# Sequence edits in a minibinder against a ricin B lectin domain-containing protein

The starting design was a 78-residue minibinder that laid three strands and a loop against a ricin B lectin domain-containing protein from Powellomycetaceae. All structures and binding effects described here were computed, and none was measured.

Target sequence: MFFAKFATATLLAVSANAAVTVSLKNSFGKCLDIPYDGQEQGQALQVYDCNGGDSQQWTIGDGTTFRVTSSSGLCLDTRGNGAGETPADLWECNNSAGQLWHWAGHSLVNSYDYCLDTRGNTGDSGAPVDLWECNGTGGQGWYY

Starting binder: MASESIEELIRKGKFIETKYRLLPVEVDGKLYYVLIEWRIYEVYDPSRGWYIDIVEEVPLALVEPEEVSEYARRYVGR

On the binder's first strand, Lys19 and Arg21 formed salt bridges with target Asp113, while Leu23 lay against target Thr64 and His102. Binder Trp38, on the second strand, met target Ser111, and loop residue Arg48 paired with target Asp77 and Asp89. The third strand ran past target Arg79, Ser96, Ala97 and Thr65. Each round was compared with the best design so far, called the reference.

## 1. Glu26 and Ile36

Serine in place of Glu26, together with arginine in place of Ile36, greatly reduced predicted binding. The original residues had only grazed target Asn17 and Thr64, respectively, yet the variant could not be placed reliably on the target. Such marginal contacts did not explain the loss, and neither edit could be blamed individually.

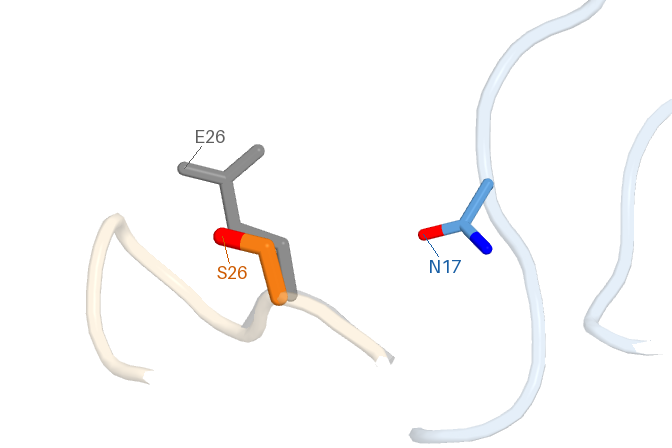
Serine (orange) in place of Glu26 (gray) near target Asn17 (blue), with the variant overlaid on the earlier pose. In every panel, a dashed line is a polar contact in that particular model; only those that persist from model to model count as bonds in the text.

## 2. Val25 and Asp53

Alanine in place of Val25 and glutamine in place of Asp53 were jointly predicted to be beneficial, and both were kept. Val25 had rested on target Ser15 and Thr64, whereas alanine only brushed Ala16 and Thr64. Gln53 preserved the backbone hydrogen bonds to target Ala97 and Tyr112, and binder Trp38 gained contact with target His102. That added packing may have helped, but the edits were not tested separately.

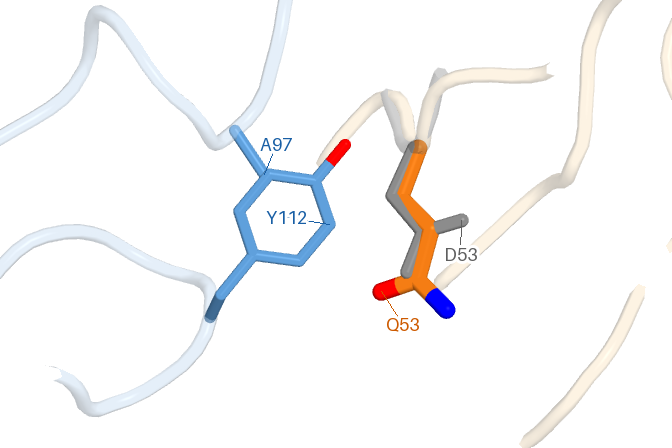
Glutamine in place of Asp53, with target Ala97 and Tyr112.

## 3. Ile52

Leucine in place of Ile52 left predicted binding essentially unchanged and was not adopted. Both isomers lay against target Ser96, suggesting that moving the branch point mattered little.

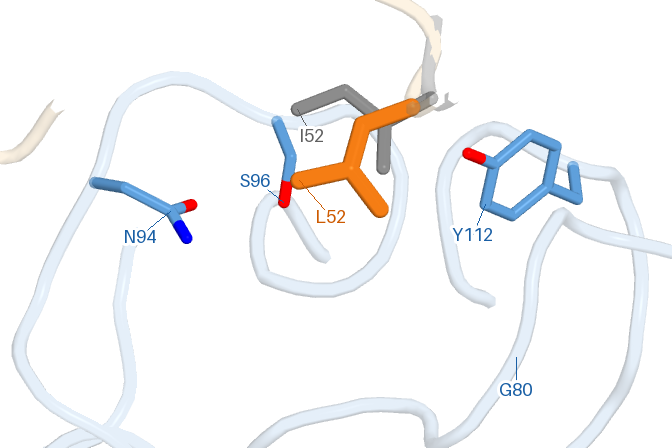
Leucine in place of Ile52, with target Gly80, Asn94, Ser96 and Tyr112.

## 4. Pro24

With glutamine in place of Pro24, predicted binding was stronger, and the variant became the reference. Proline had scarcely reached target Thr64 and Trp103. Glutamine hydrogen-bonded through its backbone to target Asn17 and also bonded to the backbone of target Gly105, while binder Val34 gained packing on target Leu12. Unlike proline, glutamine offers a backbone NH and a side-chain amide, which probably suited this strand position.

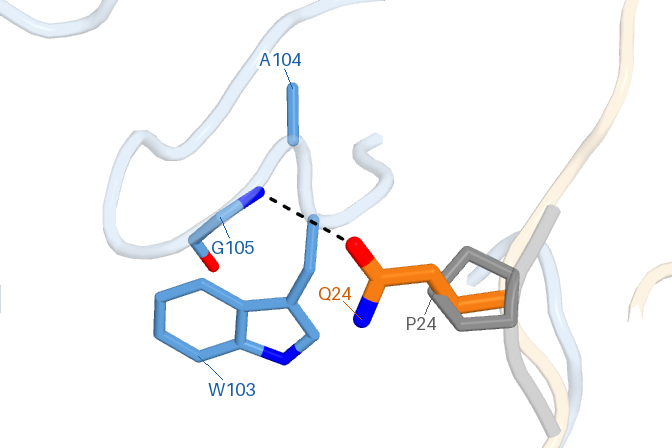
Glutamine in place of Pro24, with target Trp103, Ala104 and Gly105.

## 5. Ile52

Valine in place of Ile52 improved predicted binding and was carried forward. Contact with target Ser96 persisted; binder Met1 settled against target Asn94 and Ser96, and binder Ile54 left target Asn95. Since leucine had been neutral, the smaller size of valine may have helped accommodate the binder's N-terminus.

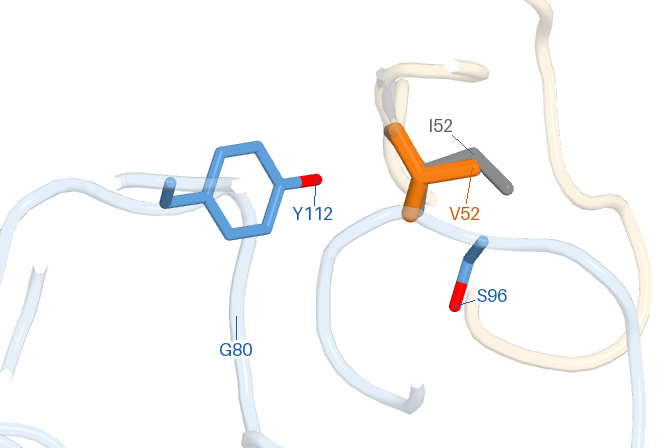
Valine in place of Ile52, with target Gly80, Ser96 and Tyr112.

## 6. Gln24 and Pro59

Leucine in place of both Gln24 and Pro59 made the design far less likely to bind, by the model. Position 24 lost its hydrogen bonds and its packing on target Trp103 and Ala104, and position 59 lost its seat on target Ala9, Thr10 and Ala13. The binder shifted, and its Glu26 no longer bonded to target Asn17. Either edit could have been responsible, and neither was kept.

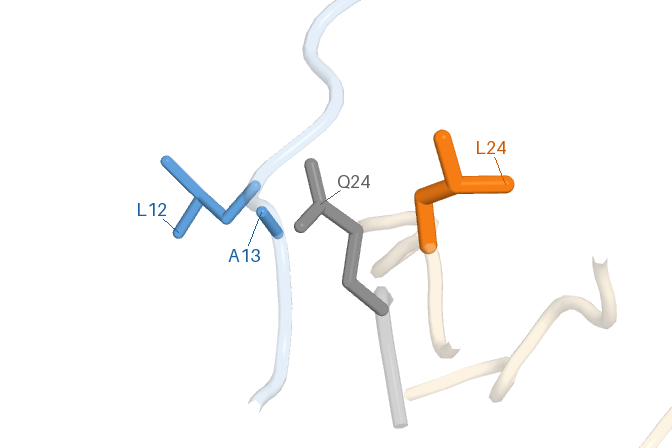
Leucine in place of Gln24 near target Leu12 and Ala13, with the old binder overlaid on the new pose.

## 7. Arg48

Lysine in place of Arg48 was predicted to be strongly deleterious. Arginine had bridged target Asp77 and Asp89 while lying against Trp91. Lysine kept the Asp77 and Trp91 contacts and bonded to the backbone of target Thr78, but lost Asp89, and the pose moved. Positive charge alone thus seemed insufficient, probably because the broad guanidinium group spans two carboxylates more readily than an ammonium group does.

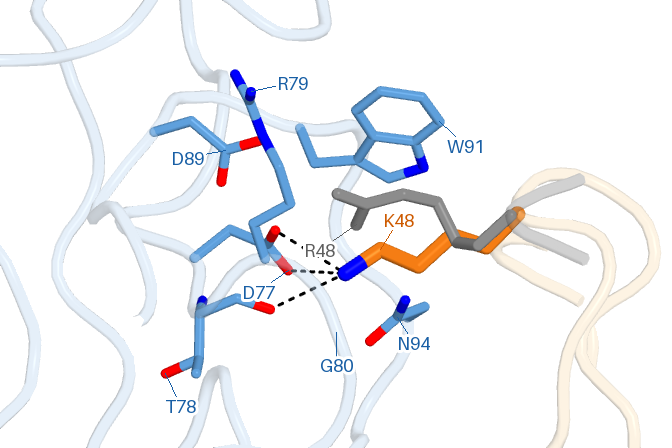
Lysine in place of Arg48, with target residues including Asp77, Thr78, Asp89 and Trp91.

## 8. Glu4

Tyrosine in place of Glu4 was predicted to be neutral, so the reference stood. The backbone hydrogen bond from this N-terminal loop position to target Asn95 gave way to a glancing contact, apparently at little cost.

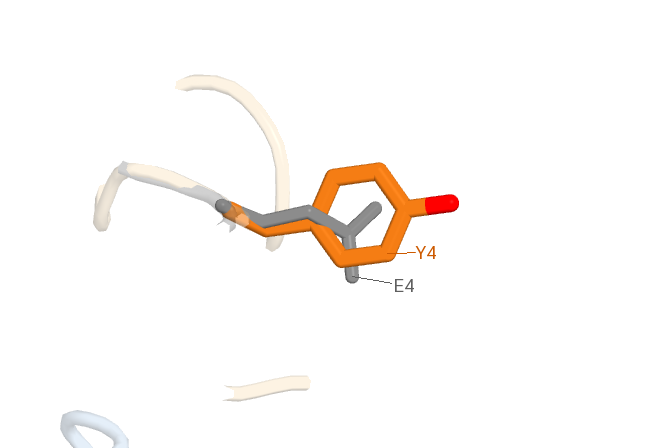
Tyrosine in place of Glu4, with no target residue near enough to draw.

## 9. Glu4

With arginine in place of Glu4, predicted binding was weaker. The bond to target Asn95 disappeared again, but tyrosine had shown that loss to be tolerable. The likelier causes were the charge reversal or the additional separation of binder Met1 from target Ser96.

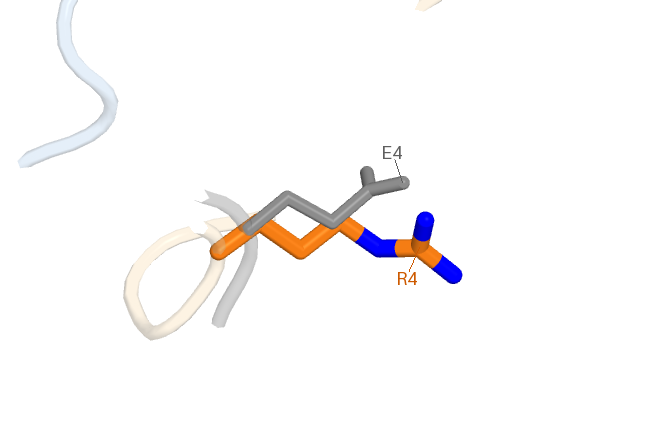
Arginine in place of Glu4, with no target residue within drawing range.

## 10. Leu62

Methionine in place of Leu62 made no appreciable difference to predicted binding and was set aside. This third-strand position kept its contact with target Leu12 and also reached Thr8, suggesting that either nonpolar side chain suited the target's helix.

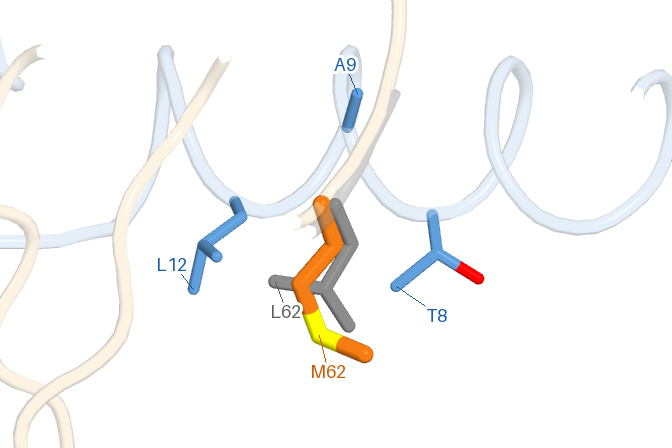
Methionine in place of Leu62, with target Thr8, Ala9 and Leu12.

## 11. Pro59

Leucine in place of Pro59, now alone, sharply reduced predicted binding. Proline had nestled against target Ala9, Thr10 and Ala13, whereas leucine met Leu12. Binder Gln24 and Glu26 each lost a hydrogen bond to target Asn17, although binder Ile54 and Val55 gained packing. The longer side chain probably fitted poorly against this small-residue face of the helix.

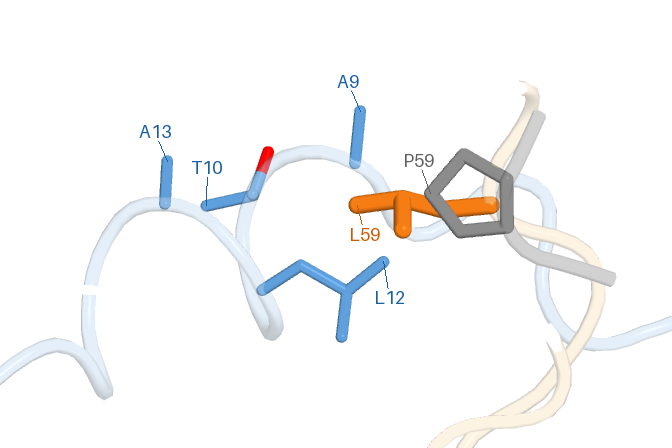
Leucine in place of Pro59, with target Ala9, Thr10, Leu12 and Ala13.

## 12. Leu23 and Ala25

Phenylalanine in place of Leu23, combined with glutamate in place of Ala25, gave much weaker predicted binding. Locally both gained contacts: phenylalanine added target Thr65, and glutamate pressed against target Ala16 and Thr64 and bonded to Asn17. Between them, however, binder Gln24 lost its hydrogen bonds and its packing on target Trp103. One or both larger neighbours may have displaced it.

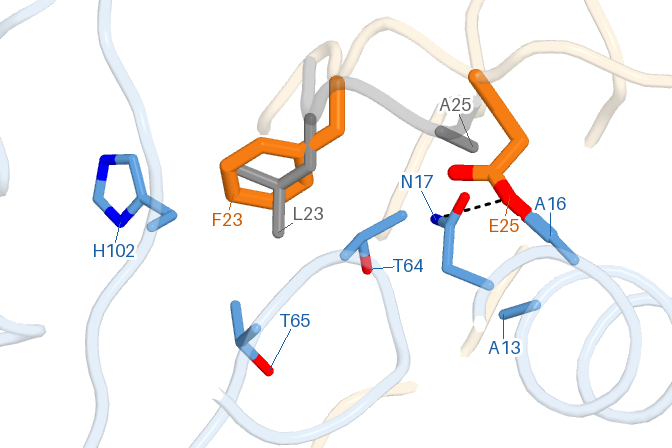
Phenylalanine in place of Leu23 and glutamate in place of Ala25, with target residues including Asn17, Thr64, Thr65 and His102.

## 13. Pro59

Serine in place of Pro59 was predicted to be deleterious, though less so than leucine. Serine exchanged proline's helix contacts for target Leu11, binder Tyr32 and Val34 lost helix contacts, and binder Gln24 lost its bond to target Asn17. Because both a small and a large replacement fared worse, proline's ring shape or rigidity probably mattered.

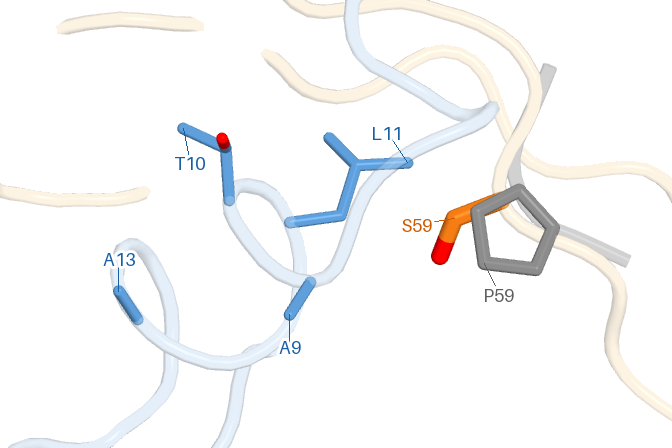
Serine in place of Pro59, with target Ala9, Thr10, Leu11 and Ala13.

## 14. Trp38

Methionine in place of Trp38 left the design less likely to bind, by the model. The indole had covered target His102, Ser111 and Asp113, whereas methionine merely skimmed Ser111. Binder Ile6 and Gln24 also lost contacts, while Arg21 and Val55 gained some. A slender chain apparently could not replace the broad ring.

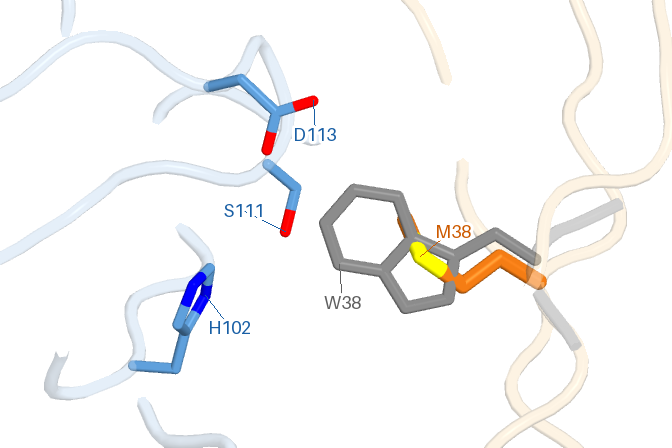
Methionine in place of Trp38, with target His102, Ser111 and Asp113.

## 15. Glu26

With lysine in place of Glu26, predicted binding was about the same, and glutamate was retained. Both residues bonded to target Asn17 through their backbone, which plausibly explained the tolerance of reversed charge.

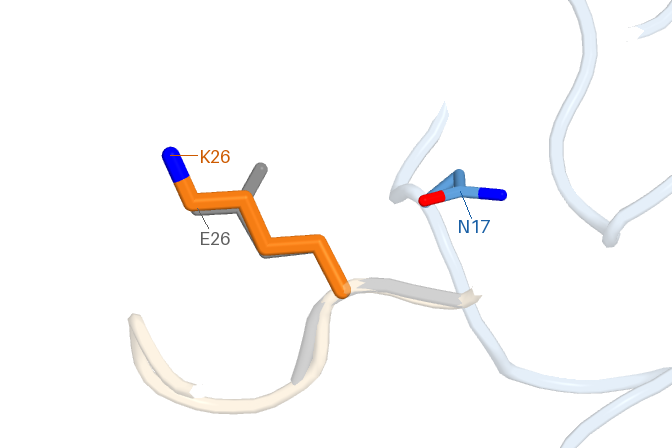
Lysine in place of Glu26, with target Asn17.

## 16. Ile6

Tyrosine in place of Ile6, in the binder's first helix, reduced predicted binding. Both side chains rested on target Asn95, so the contacts offered no explanation.

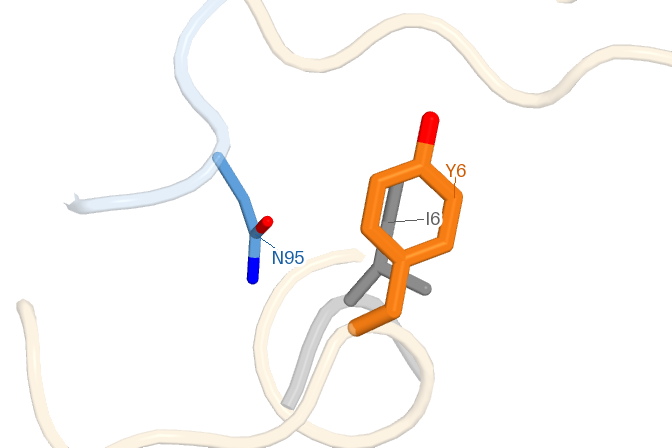
Tyrosine in place of Ile6, with target Asn95.

## 17. Ala2

Tyrosine in place of Ala2 was predicted to be deleterious. Alanine had sat against target Glu92, whereas tyrosine only grazed Glu92, Cys93 and Asn94. The ring may have been too large to settle against this target loop.

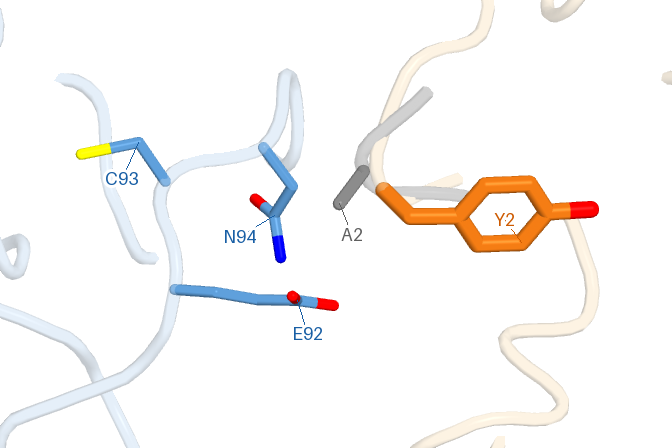
Tyrosine in place of Ala2, with target Glu92, Cys93 and Asn94.

## 18. Leu60

Lysine in place of Leu60 was predicted to be neutral and was not kept. Both residues made only faint contact with target Phe6 and Ala9, and lysine also brushed target Lys5, consistent with a peripheral position.

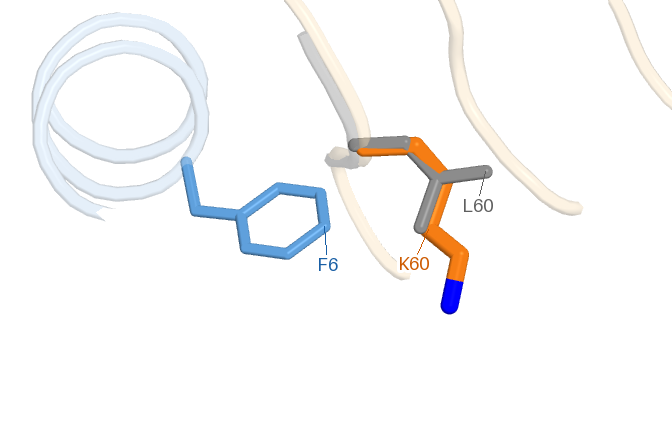
Lysine in place of Leu60, with target Phe6.

## The best design and the target's preferences

The best design emerged in round 5, carrying glutamine in place of Pro24, alanine in place of Val25, valine in place of Ile52 and glutamine in place of Asp53. Its predicted binding was far stronger than that of the starting design, and its interface was modelled with confidence.

Final binder: MASESIEELIRKGKFIETKYRLLQAEVDGKLYYVLIEWRIYEVYDPSRGWYVQIVEEVPLALVEPEEVSEYARRYVGR

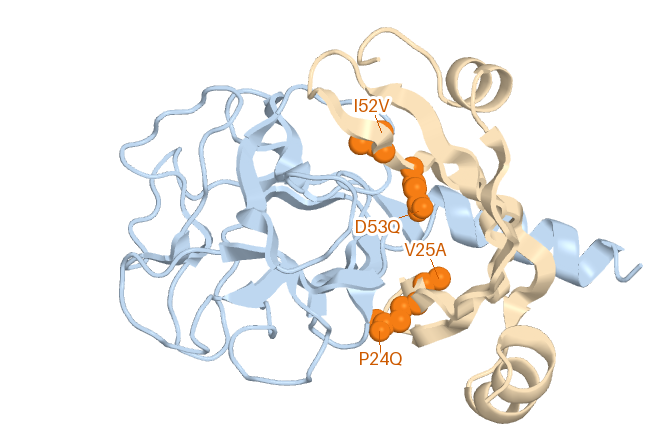
The final complex, with the target in pale blue, the binder in pale orange and side chains that differ from the start as orange spheres.

The predictions favored arginine at binder position 48 to span target Asp77 and Asp89, proline at 59 against the target helix, and tryptophan at 38 over target His102, Ser111 and Asp113. They also favored hydrogen-bonding glutamine at 24, compact valine at 52, and the pairing of alanine at 25 with glutamine at 53. The salt bridges from binder Lys19 and Arg21 to target Asp113 persisted, as did binder Trp50 against target Arg79 and Gly80, but these positions were never varied.

Binder positions 26, 60 and 62 each tolerated the single edit tried there. The predictions disfavored tyrosine at 2 or 6, arginine at 4, and enlarging 23 and 25 together. Above all, they argued against edits that gained local contacts while breaking the first strand's backbone hydrogen bonds to target Asn17.